# A helical minibinder against the 20 kDa chaperonin of Piroplasmida

The surface that the binder covers on the chloroplastic 20 kDa chaperonin of Piroplasmida is built mainly from loops and strands. A largely hydrophobic stretch near the amino terminus runs through it, flanked by a strand bearing methionine and leucine, a glycine-containing loop, and several charged side chains. The binder is a helical protein of 78 residues.

Target sequence: MTVAKKFIPLFDRVLVSKIKPELKTKSGILLPDSTNMSSRMAKVVAVGAGRITPNGDKVPPTLKVGDTVVIPDYGGMDLKFDGEVFTTYREEDIIGICN

Starting binder: SREREAERLLEKLYIAIHQGAPRSEIERIKREIRRRLSVRRLERLFRELERLPEFSEEQLAFHERHMLPFLEEARRAQ

Predicted complex (target, then binder):
């Protein structure tokens, strides 16, 4: 069951699952988080319907479920489903797409 | 902007309800929304949500069961 069946973000929000960077090698040596952009990567698991501009135009989302994205260091609203943490962001706050 | 702040407040309520937050937390968020947003602005947000094409049957039921009653409560408190 996908998270999208449980929760659809409002407006232009997207729901992401943060990708945990590899912290250990096979030898147990920890890799530095601060040098790895993958520590700010996430998978899009649900997208909102978009937004309405002041002119009344509907703007659909540009991100799609399954996209890999770079998220900002702070912000977002956390939520939990089945013991797993997800975060919502405004689509405009997503730094980039890494597909 | 004021519109983006209003969206964030409504999103906070929506998430809290979906997460099964304690009733006291949900009521605190409702009071915050009523304090910071006029009923007119809240009505505009609801109209925008209803114009977007993505309501499944389940989302419509959630909207009718949880979100619309809040809007009515806010109207009565005006």
């Amino acid at each position: 069951m996908t998270v999208a069946k449980k929760f659809i973000p409002l407006f232009d929000r997207v729901l992401v699952s943060k990708i945990k960077p590899e912290l250990k090698t096979k030898s147990g040596i920890l890799l530095p988080d601060s040098t790895n952009m993958s520590s700010r990567m996430a998978k899009v698991v649900a997208v909102g319907a978009g937004r309405i501009t002041p002119n009344g135009d509907k703007v659909p989302p540009t991100l799609k479920v399954g996209d890999t994205v770079v998220i900002p260091d702070y912000g977002g609203m956390d939520l939990k489903f089945d013991g797993e943490v997800f975060t919502t962001y405004r689509e405009e706050d997503i730094i980039g797409i890494c597909n | 902007s004021r519109e983006r702040e209003a969206e964030r407040l409504l999103e906070k309520l929506y998430i809290a309800i979906h997460q099964g937050a304690p009733r006291s937390e949900i009521e605190r968020i409702k009071r915050e929304i009523r304090r910071r947003l006029s009923v007119r602005r809240l009505e505009r947000l609801f109209r925008e949500l209803e114009r977007l094409p993505e309501f499944s049957e389940e989302q419509l039921a959630f909207h009718e069961r949880h979100m619309l009653p809040f809007l009515e409560e806010a109207r009565r408190a005006q």

All structures here are predictions, and each effect on binding is computed from the modelled interface rather than measured. Every variant is made from, and compared with, the incumbent, meaning the best design up to that point.

## The first helix and the surface around target Phe11

The first variant has glycine in place of Tyr14 and isoleucine in place of Leu49. On the binder's first helix, Tyr14 rests against target Phe7 and Leu10 and hydrogen-bonds to the backbone of target Ile8; on its third, Leu49 meets target Leu10 and Phe11. The predicted effect is strongly negative, and the binder cannot be placed reliably. Glycine removes the ring and tends to destabilize helices, while isoleucine changes the branching, so either mutation could be responsible.

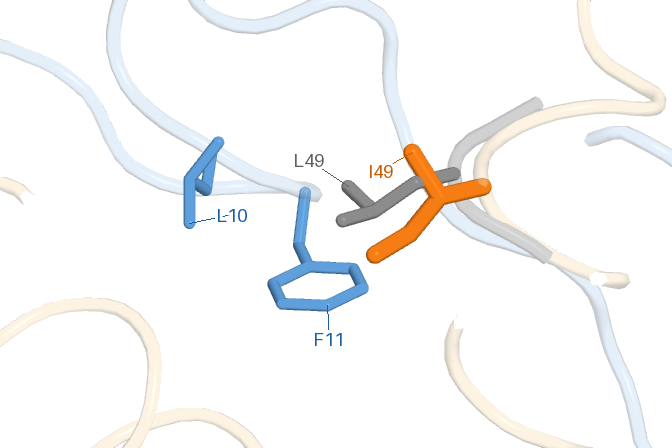
Isoleucine in place of binder Leu49, laid onto the incumbent's pose, with the old side chain gray, the new one orange, and target Leu10 and Phe11 blue. Only one of the repeated predictions is pictured each time, with dashes for its possible hydrogen bonds; the text counts only contacts that most of the models share.

Alanine in place of Glu7 alters a first-helix residue that lies against target Phe11, sits near the like charge of target Asp12, and forms a salt bridge with target Arg13. This has a large negative predicted effect. Alanine still touches Phe11, but the bridge disappears, as does another between binder Arg4 and target Asp12. The carboxylate probably helps organize this charged region.

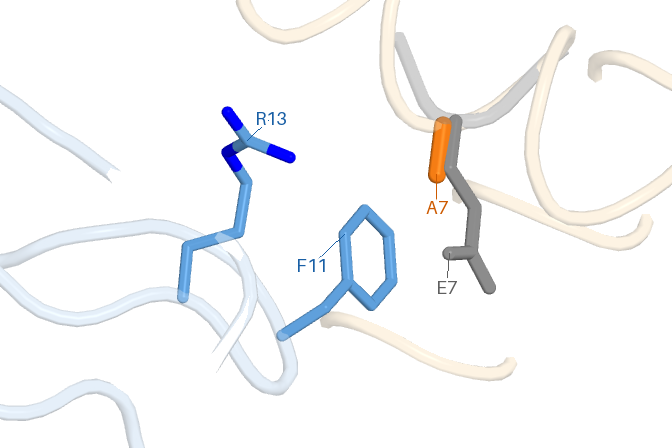
Alanine in place of binder Glu7, beside target Phe11 and Arg13.

The next variant combines serine in place of Leu10 with arginine in place of Glu11. Binder Leu10 only grazes target Leu10 and Phe11, whereas Glu11 lies against target Met77, pairs with target Arg13 and hydrogen-bonds to target Thr88. The prediction is strongly negative, with no dependable model of the complex. A positive charge facing Arg13 is a plausible cause, although the serine may contribute.

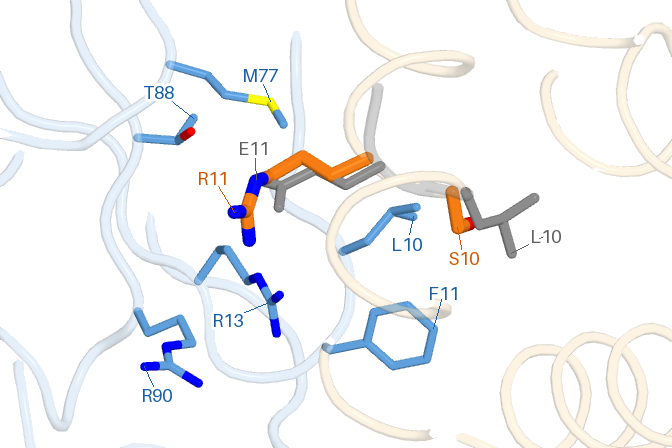
Serine and arginine in place of binder Leu10 and Glu11, laid onto the incumbent's pose near target Leu10, Phe11, Arg13, Met77 and Thr88.

Phenylalanine in place of Glu7 puts an aromatic ring where the acid meets target Phe11 and Arg13. Again the predicted effect is negative by a wide margin. The ring contacts Phe11 and binder Lys12 reaches target Met77, but the same salt bridges vanish as with alanine. Hydrophobic bulk apparently cannot stand in for the charge.

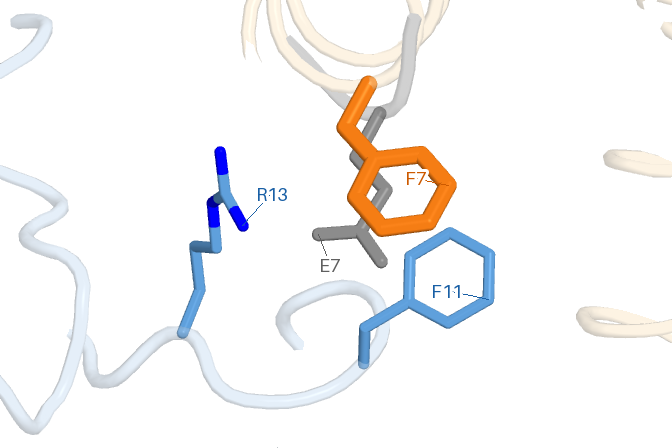
Phenylalanine in place of binder Glu7, with target Phe11 and Arg13.

Further along the helix, leucine in place of Ile15 reshapes a side chain nestled among target Phe7, Met77 and Leu79. Its predicted effect is negative. Leucine keeps these partners, so the local contacts do not explain the result. Binder Glu7 does lose its bridge to target Arg13, perhaps because the new shape shifts the helix.

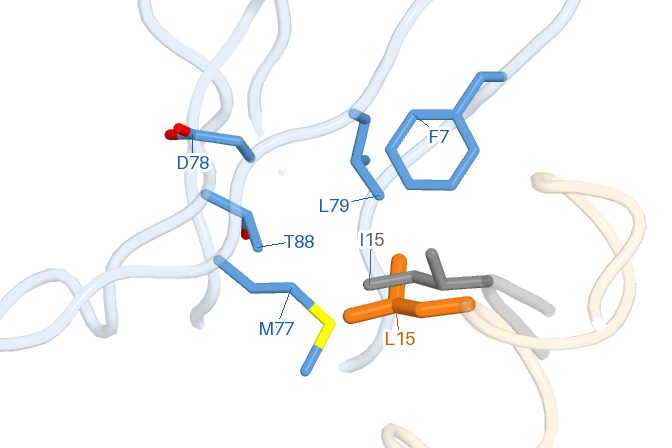
Leucine in place of binder Ile15, among target Phe7, Met77 and Leu79.

Aspartate in place of Glu7 comes together with lysine in place of His18. The former shortens the partner of target Arg13, and the latter replaces a ring that leans on target Phe7. Together they have a strongly negative predicted effect, and no trustworthy pose emerges. Aspartate may lack the necessary reach, or lysine may suit the hydrophobic surroundings poorly; the variant cannot separate these possibilities.

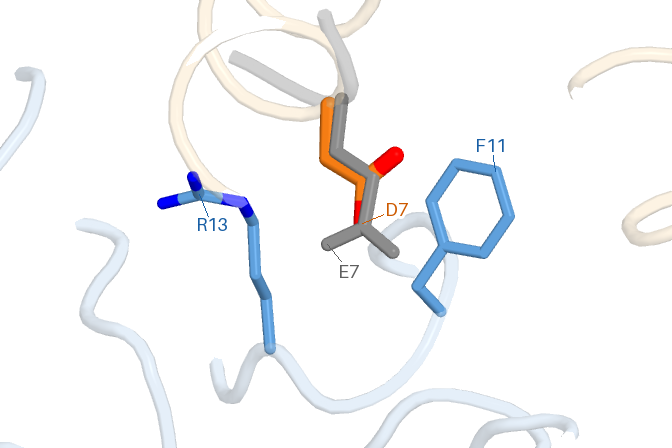
Aspartate in place of binder Glu7, near target Phe11 and Arg13.

Glutamine in place of Glu7 preserves the length of the side chain that meets target Phe11 and Arg13, while removing its charge. The effect is predicted to be negative, though less so than for alanine or phenylalanine. Glutamine keeps Phe11, touches target Ile52 and hydrogen-bonds to its backbone, which may partly offset the missing salt bridge. Elsewhere, binder Ile15 parts from target Leu79. The starting design remains the incumbent.

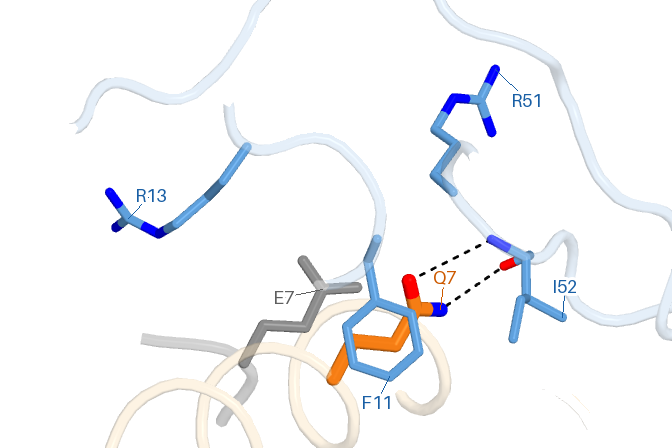
Glutamine in place of binder Glu7, with target Phe11, Arg13, Arg51 and Ile52.

## Target Phe7 and the loop at target Ala49

Phenylalanine in place of His18 exchanges the polar ring resting on target Phe7 for a larger, nonpolar one. The predicted effect is positive, and this variant becomes the incumbent. Phe18 retains Phe7 and also reaches target Lys6, Leu79 and Phe81, probably covering this mostly hydrophobic patch more fully than histidine can. Binder Lys12 and Glu58 gain contact with target Met77 and Lys6, respectively, while binder Gln19 leaves Leu79.

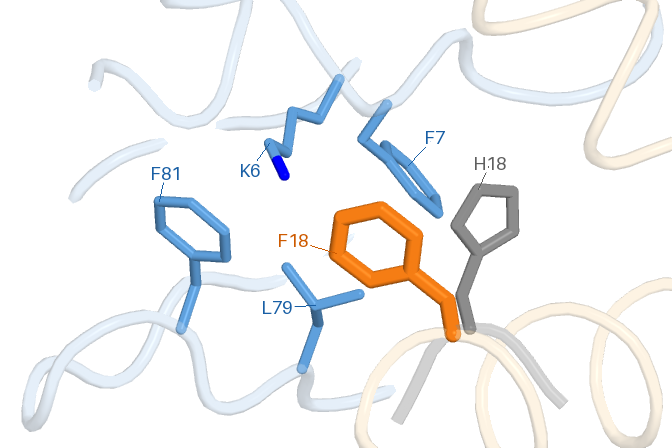
Phenylalanine in place of binder His18, among target Lys6, Phe7, Leu79 and Phe81.

The following variant carries histidine in place of Tyr14 and alanine in place of Leu52. Tyr14 touches target Phe7 and Leu10 and bonds to the Ile8 backbone, while Leu52, in the loop after the binder's third helix, now contacts target Phe11, Gly50, Arg51, Ile52 and Lys58. The pair has a positive predicted effect, and both mutations join Phe18 in the new incumbent.

His14 keeps the tyrosine's packing partners without its hydrogen bond, and Ala52 touches only target Ala49. Meanwhile binder Leu10 settles against target Leu10 and Phe11. Smaller side chains may let the first helix seat more closely, but neither mutation can be credited alone.

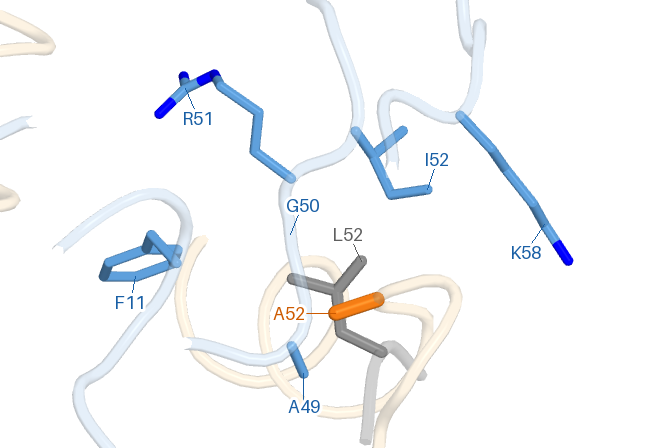
Alanine in place of binder Leu52, with target Phe11, Ala49, Gly50, Arg51, Ile52 and Lys58.

## The fourth helix and target Ile8

Tryptophan in place of Glu58 enlarges a fourth-helix residue that, in this incumbent, lies against target Ile8. Here the predicted effect is negative. The indole contacts target Lys6 instead, and binder Glu11 trades its salt bridge to target Arg13 and its bond to target Thr88 for a hydrogen bond to the backbone of target Leu10. The cost may therefore arise away from the mutation itself.

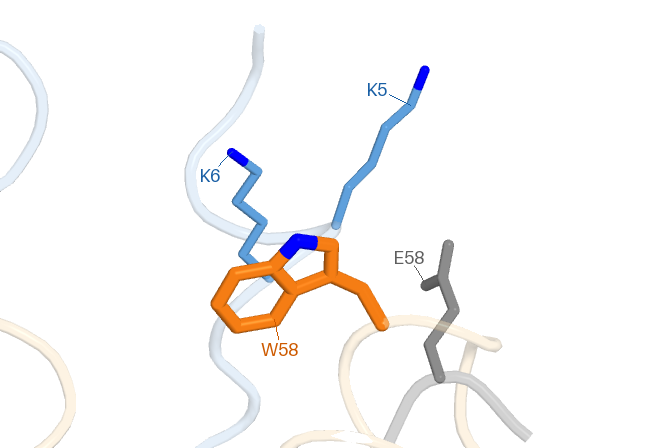
Tryptophan in place of binder Glu58, near target Lys5 and Lys6, with the old binder laid onto the new pose.

Tyrosine in place of Glu58 changes the same neighbour of target Ile8, this time alongside alanine in place of Arg8, a first-helix residue that only brushes target Arg13 and Met77. This combination also comes out negative in the prediction. Ala8 remains marginal, while Tyr58 lies along target Lys6, Phe7 and Ile8 and bonds to the Lys6 backbone. Binder Glu11 again loses its bond to target Thr88, suggesting that new contacts at the rim do not repay a disturbance at the centre, although the loss of Arg8 may also matter.

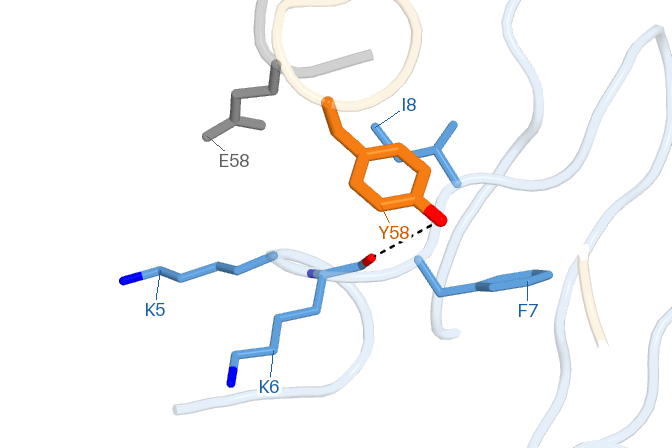
Tyrosine in place of binder Glu58, beside target Lys5, Lys6, Phe7 and Ile8.

## The polar site at target Arg13 and Thr88

Glutamate in place of Arg4 is paired with tyrosine in place of Glu11. Binder Arg4 lies against the similarly charged target Arg90, and Glu11 engages target Arg13, Met77 and Thr88. A strongly negative effect is predicted. Glu4 forms a salt bridge with Arg90 but approaches the like charge of target Glu92. Tyr11 keeps a hydrogen bond to Thr88 and spreads over target Phe7, Pro9 and Leu10, yet touches Arg13 without balancing its charge. That loss is a likely contributor.

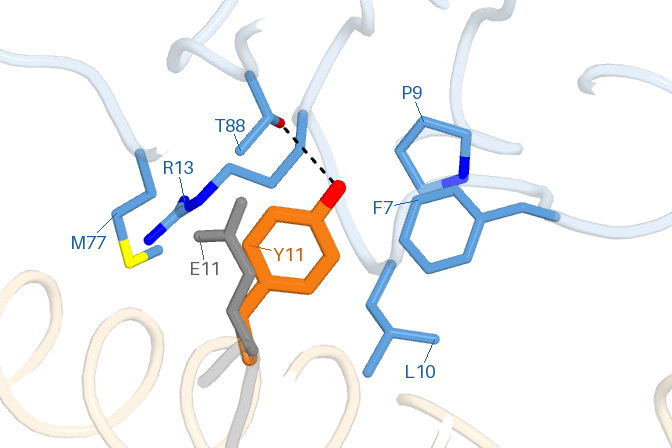
Tyrosine in place of binder Glu11, among target Phe7, Pro9, Leu10, Arg13, Met77 and Thr88.

Arginine in place of Glu11, now as a single mutation, reverses the charge facing target Arg13 and Thr88. The predicted effect is strongly negative, and the binder's position becomes uncertain. This mutation is thus sufficient by itself to disrupt the modelled complex, probably by turning attraction to Arg13 into repulsion.

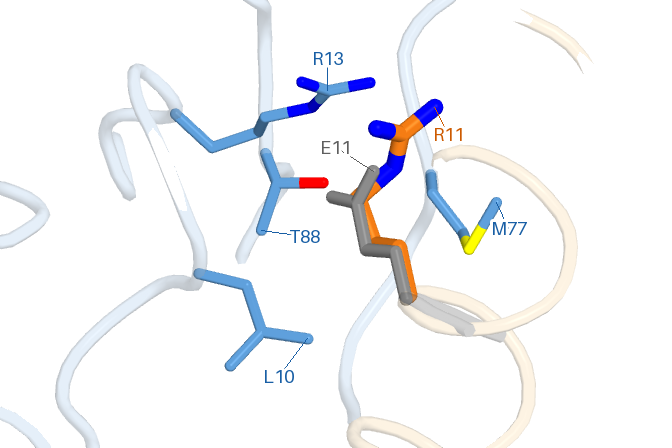
Arginine in place of binder Glu11, laid onto the incumbent's pose near target Leu10, Arg13, Met77 and Thr88.

Another variant has tryptophan in place of Glu11, the partner of target Arg13 and Thr88, and valine in place of Gln59, which touches target Ile8 from the fourth helix. Their joint predicted effect is large and negative. Trp11 contacts target Phe7, Pro9, Leu10, Arg13 and Thr88, and Val59 meets target Lys6, Phe7 and Ile8. However, the glutamate's salt bridge and hydrogen bond are both gone. Broader packing seems a poor substitute for them, though the valine's share is unknown.

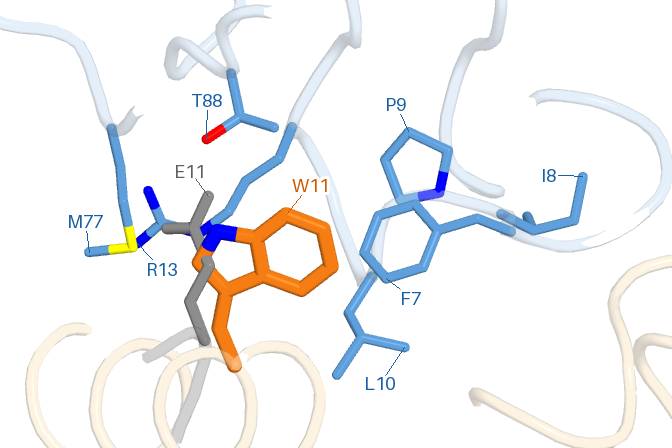
Tryptophan in place of binder Glu11, with target Phe7, Pro9, Leu10, Arg13 and Thr88.

## The flanks at target Phe81 and Ala49

Arginine in place of Phe18 accompanies leucine in place of Glu48. In the incumbent, Phe18 sits among target Val3, Lys6, Phe7, Leu79 and Phe81, while Glu48, on the binder's third helix, scarcely reaches target Phe11 and Ile52. The prediction is sharply negative. Leu48 gains contact with Ile52, and Arg18 bonds to the Lys6 backbone but packs only against Phe7. Uncovering the hydrophobic patch is the likelier cause, in keeping with the earlier gain from phenylalanine alone.

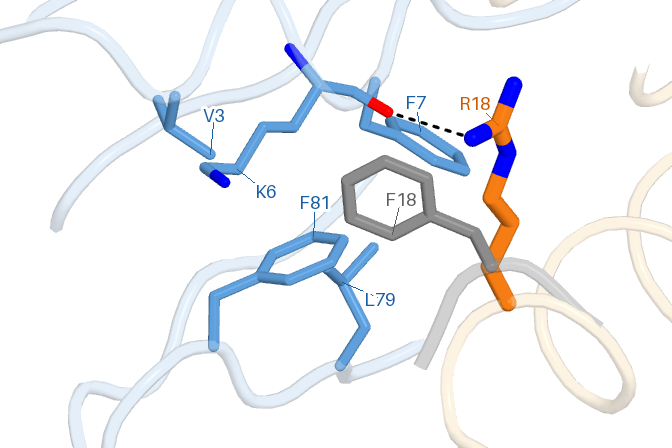
Arginine in place of binder Phe18, with target Val3, Lys6, Phe7, Leu79 and Phe81.

Valine in place of Ala52 adds bulk to the binder loop where it touches target Ala49. The predicted effect is negative, so alanine stays. Valine still meets Ala49, but the adjacent binder Pro53 loses target Gly50 and Lys58, and binder Leu10 parts from target Leu10. A branched side chain may keep the loop from lying close to the surface.

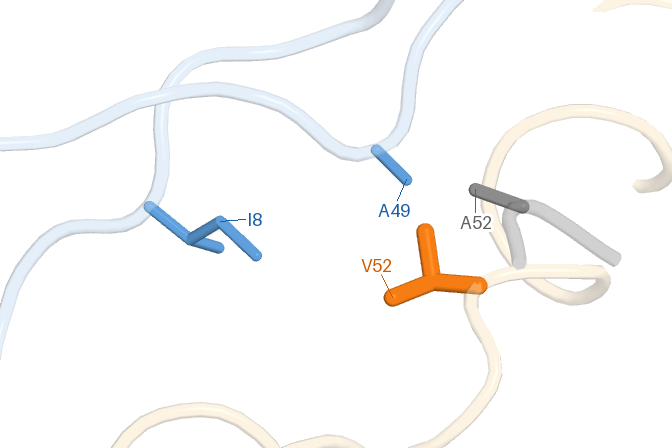
Valine in place of binder Ala52, with target Ile8 and Ala49 and the old binder laid onto the new pose.

## The interface as a whole

The best design carries histidine in place of Tyr14, phenylalanine in place of His18 and alanine in place of Leu52. Relative to the start, their combined predicted effect is strongly positive, and the interface is modelled with confidence.

Final binder: SREREAERLLEKLHIAIFQGAPRSEIERIKREIRRRLSVRRLERLFRELERAPEFSEEQLAFHERHMLPFLEEARRAQ

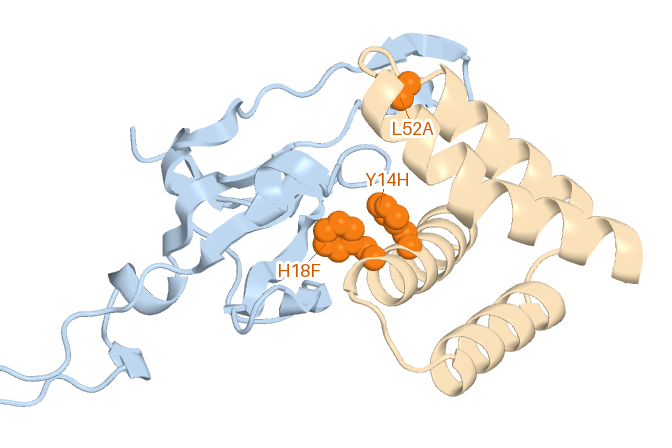
The whole final complex, with the target pale blue, the binder pale orange, and side chains that differ from the start as orange spheres.

The predictions favor a binder whose first helix offers an acidic section followed by a hydrophobic one. Glutamate at binder position 7 pairs with target Arg13 and Arg51, and glutamate at 11 engages target Arg13 and Thr88. Isoleucine is preferred to leucine at 15, against target Phe7, Met77 and Leu79, and phenylalanine at 18 extends this packing to target Phe81. Binder Leu10 and Leu49 cover target Leu10 and Phe11. A compact ring at 14 and alanine at 52 are favored as a pair, with binder Pro53 and Glu54 lying along target Ala49 and Gly50.

The same predictions argue against neutralizing either glutamate, reversing the charge at 11, or enlarging Ala52. Large aromatic residues at 58 also appear unfavorable, as do glycine at 14 and basic residues at 18, although the glycine and the basic residues appear only alongside other mutations. Added packing is favored where it leaves the binder's acidic contacts around target Arg13 intact.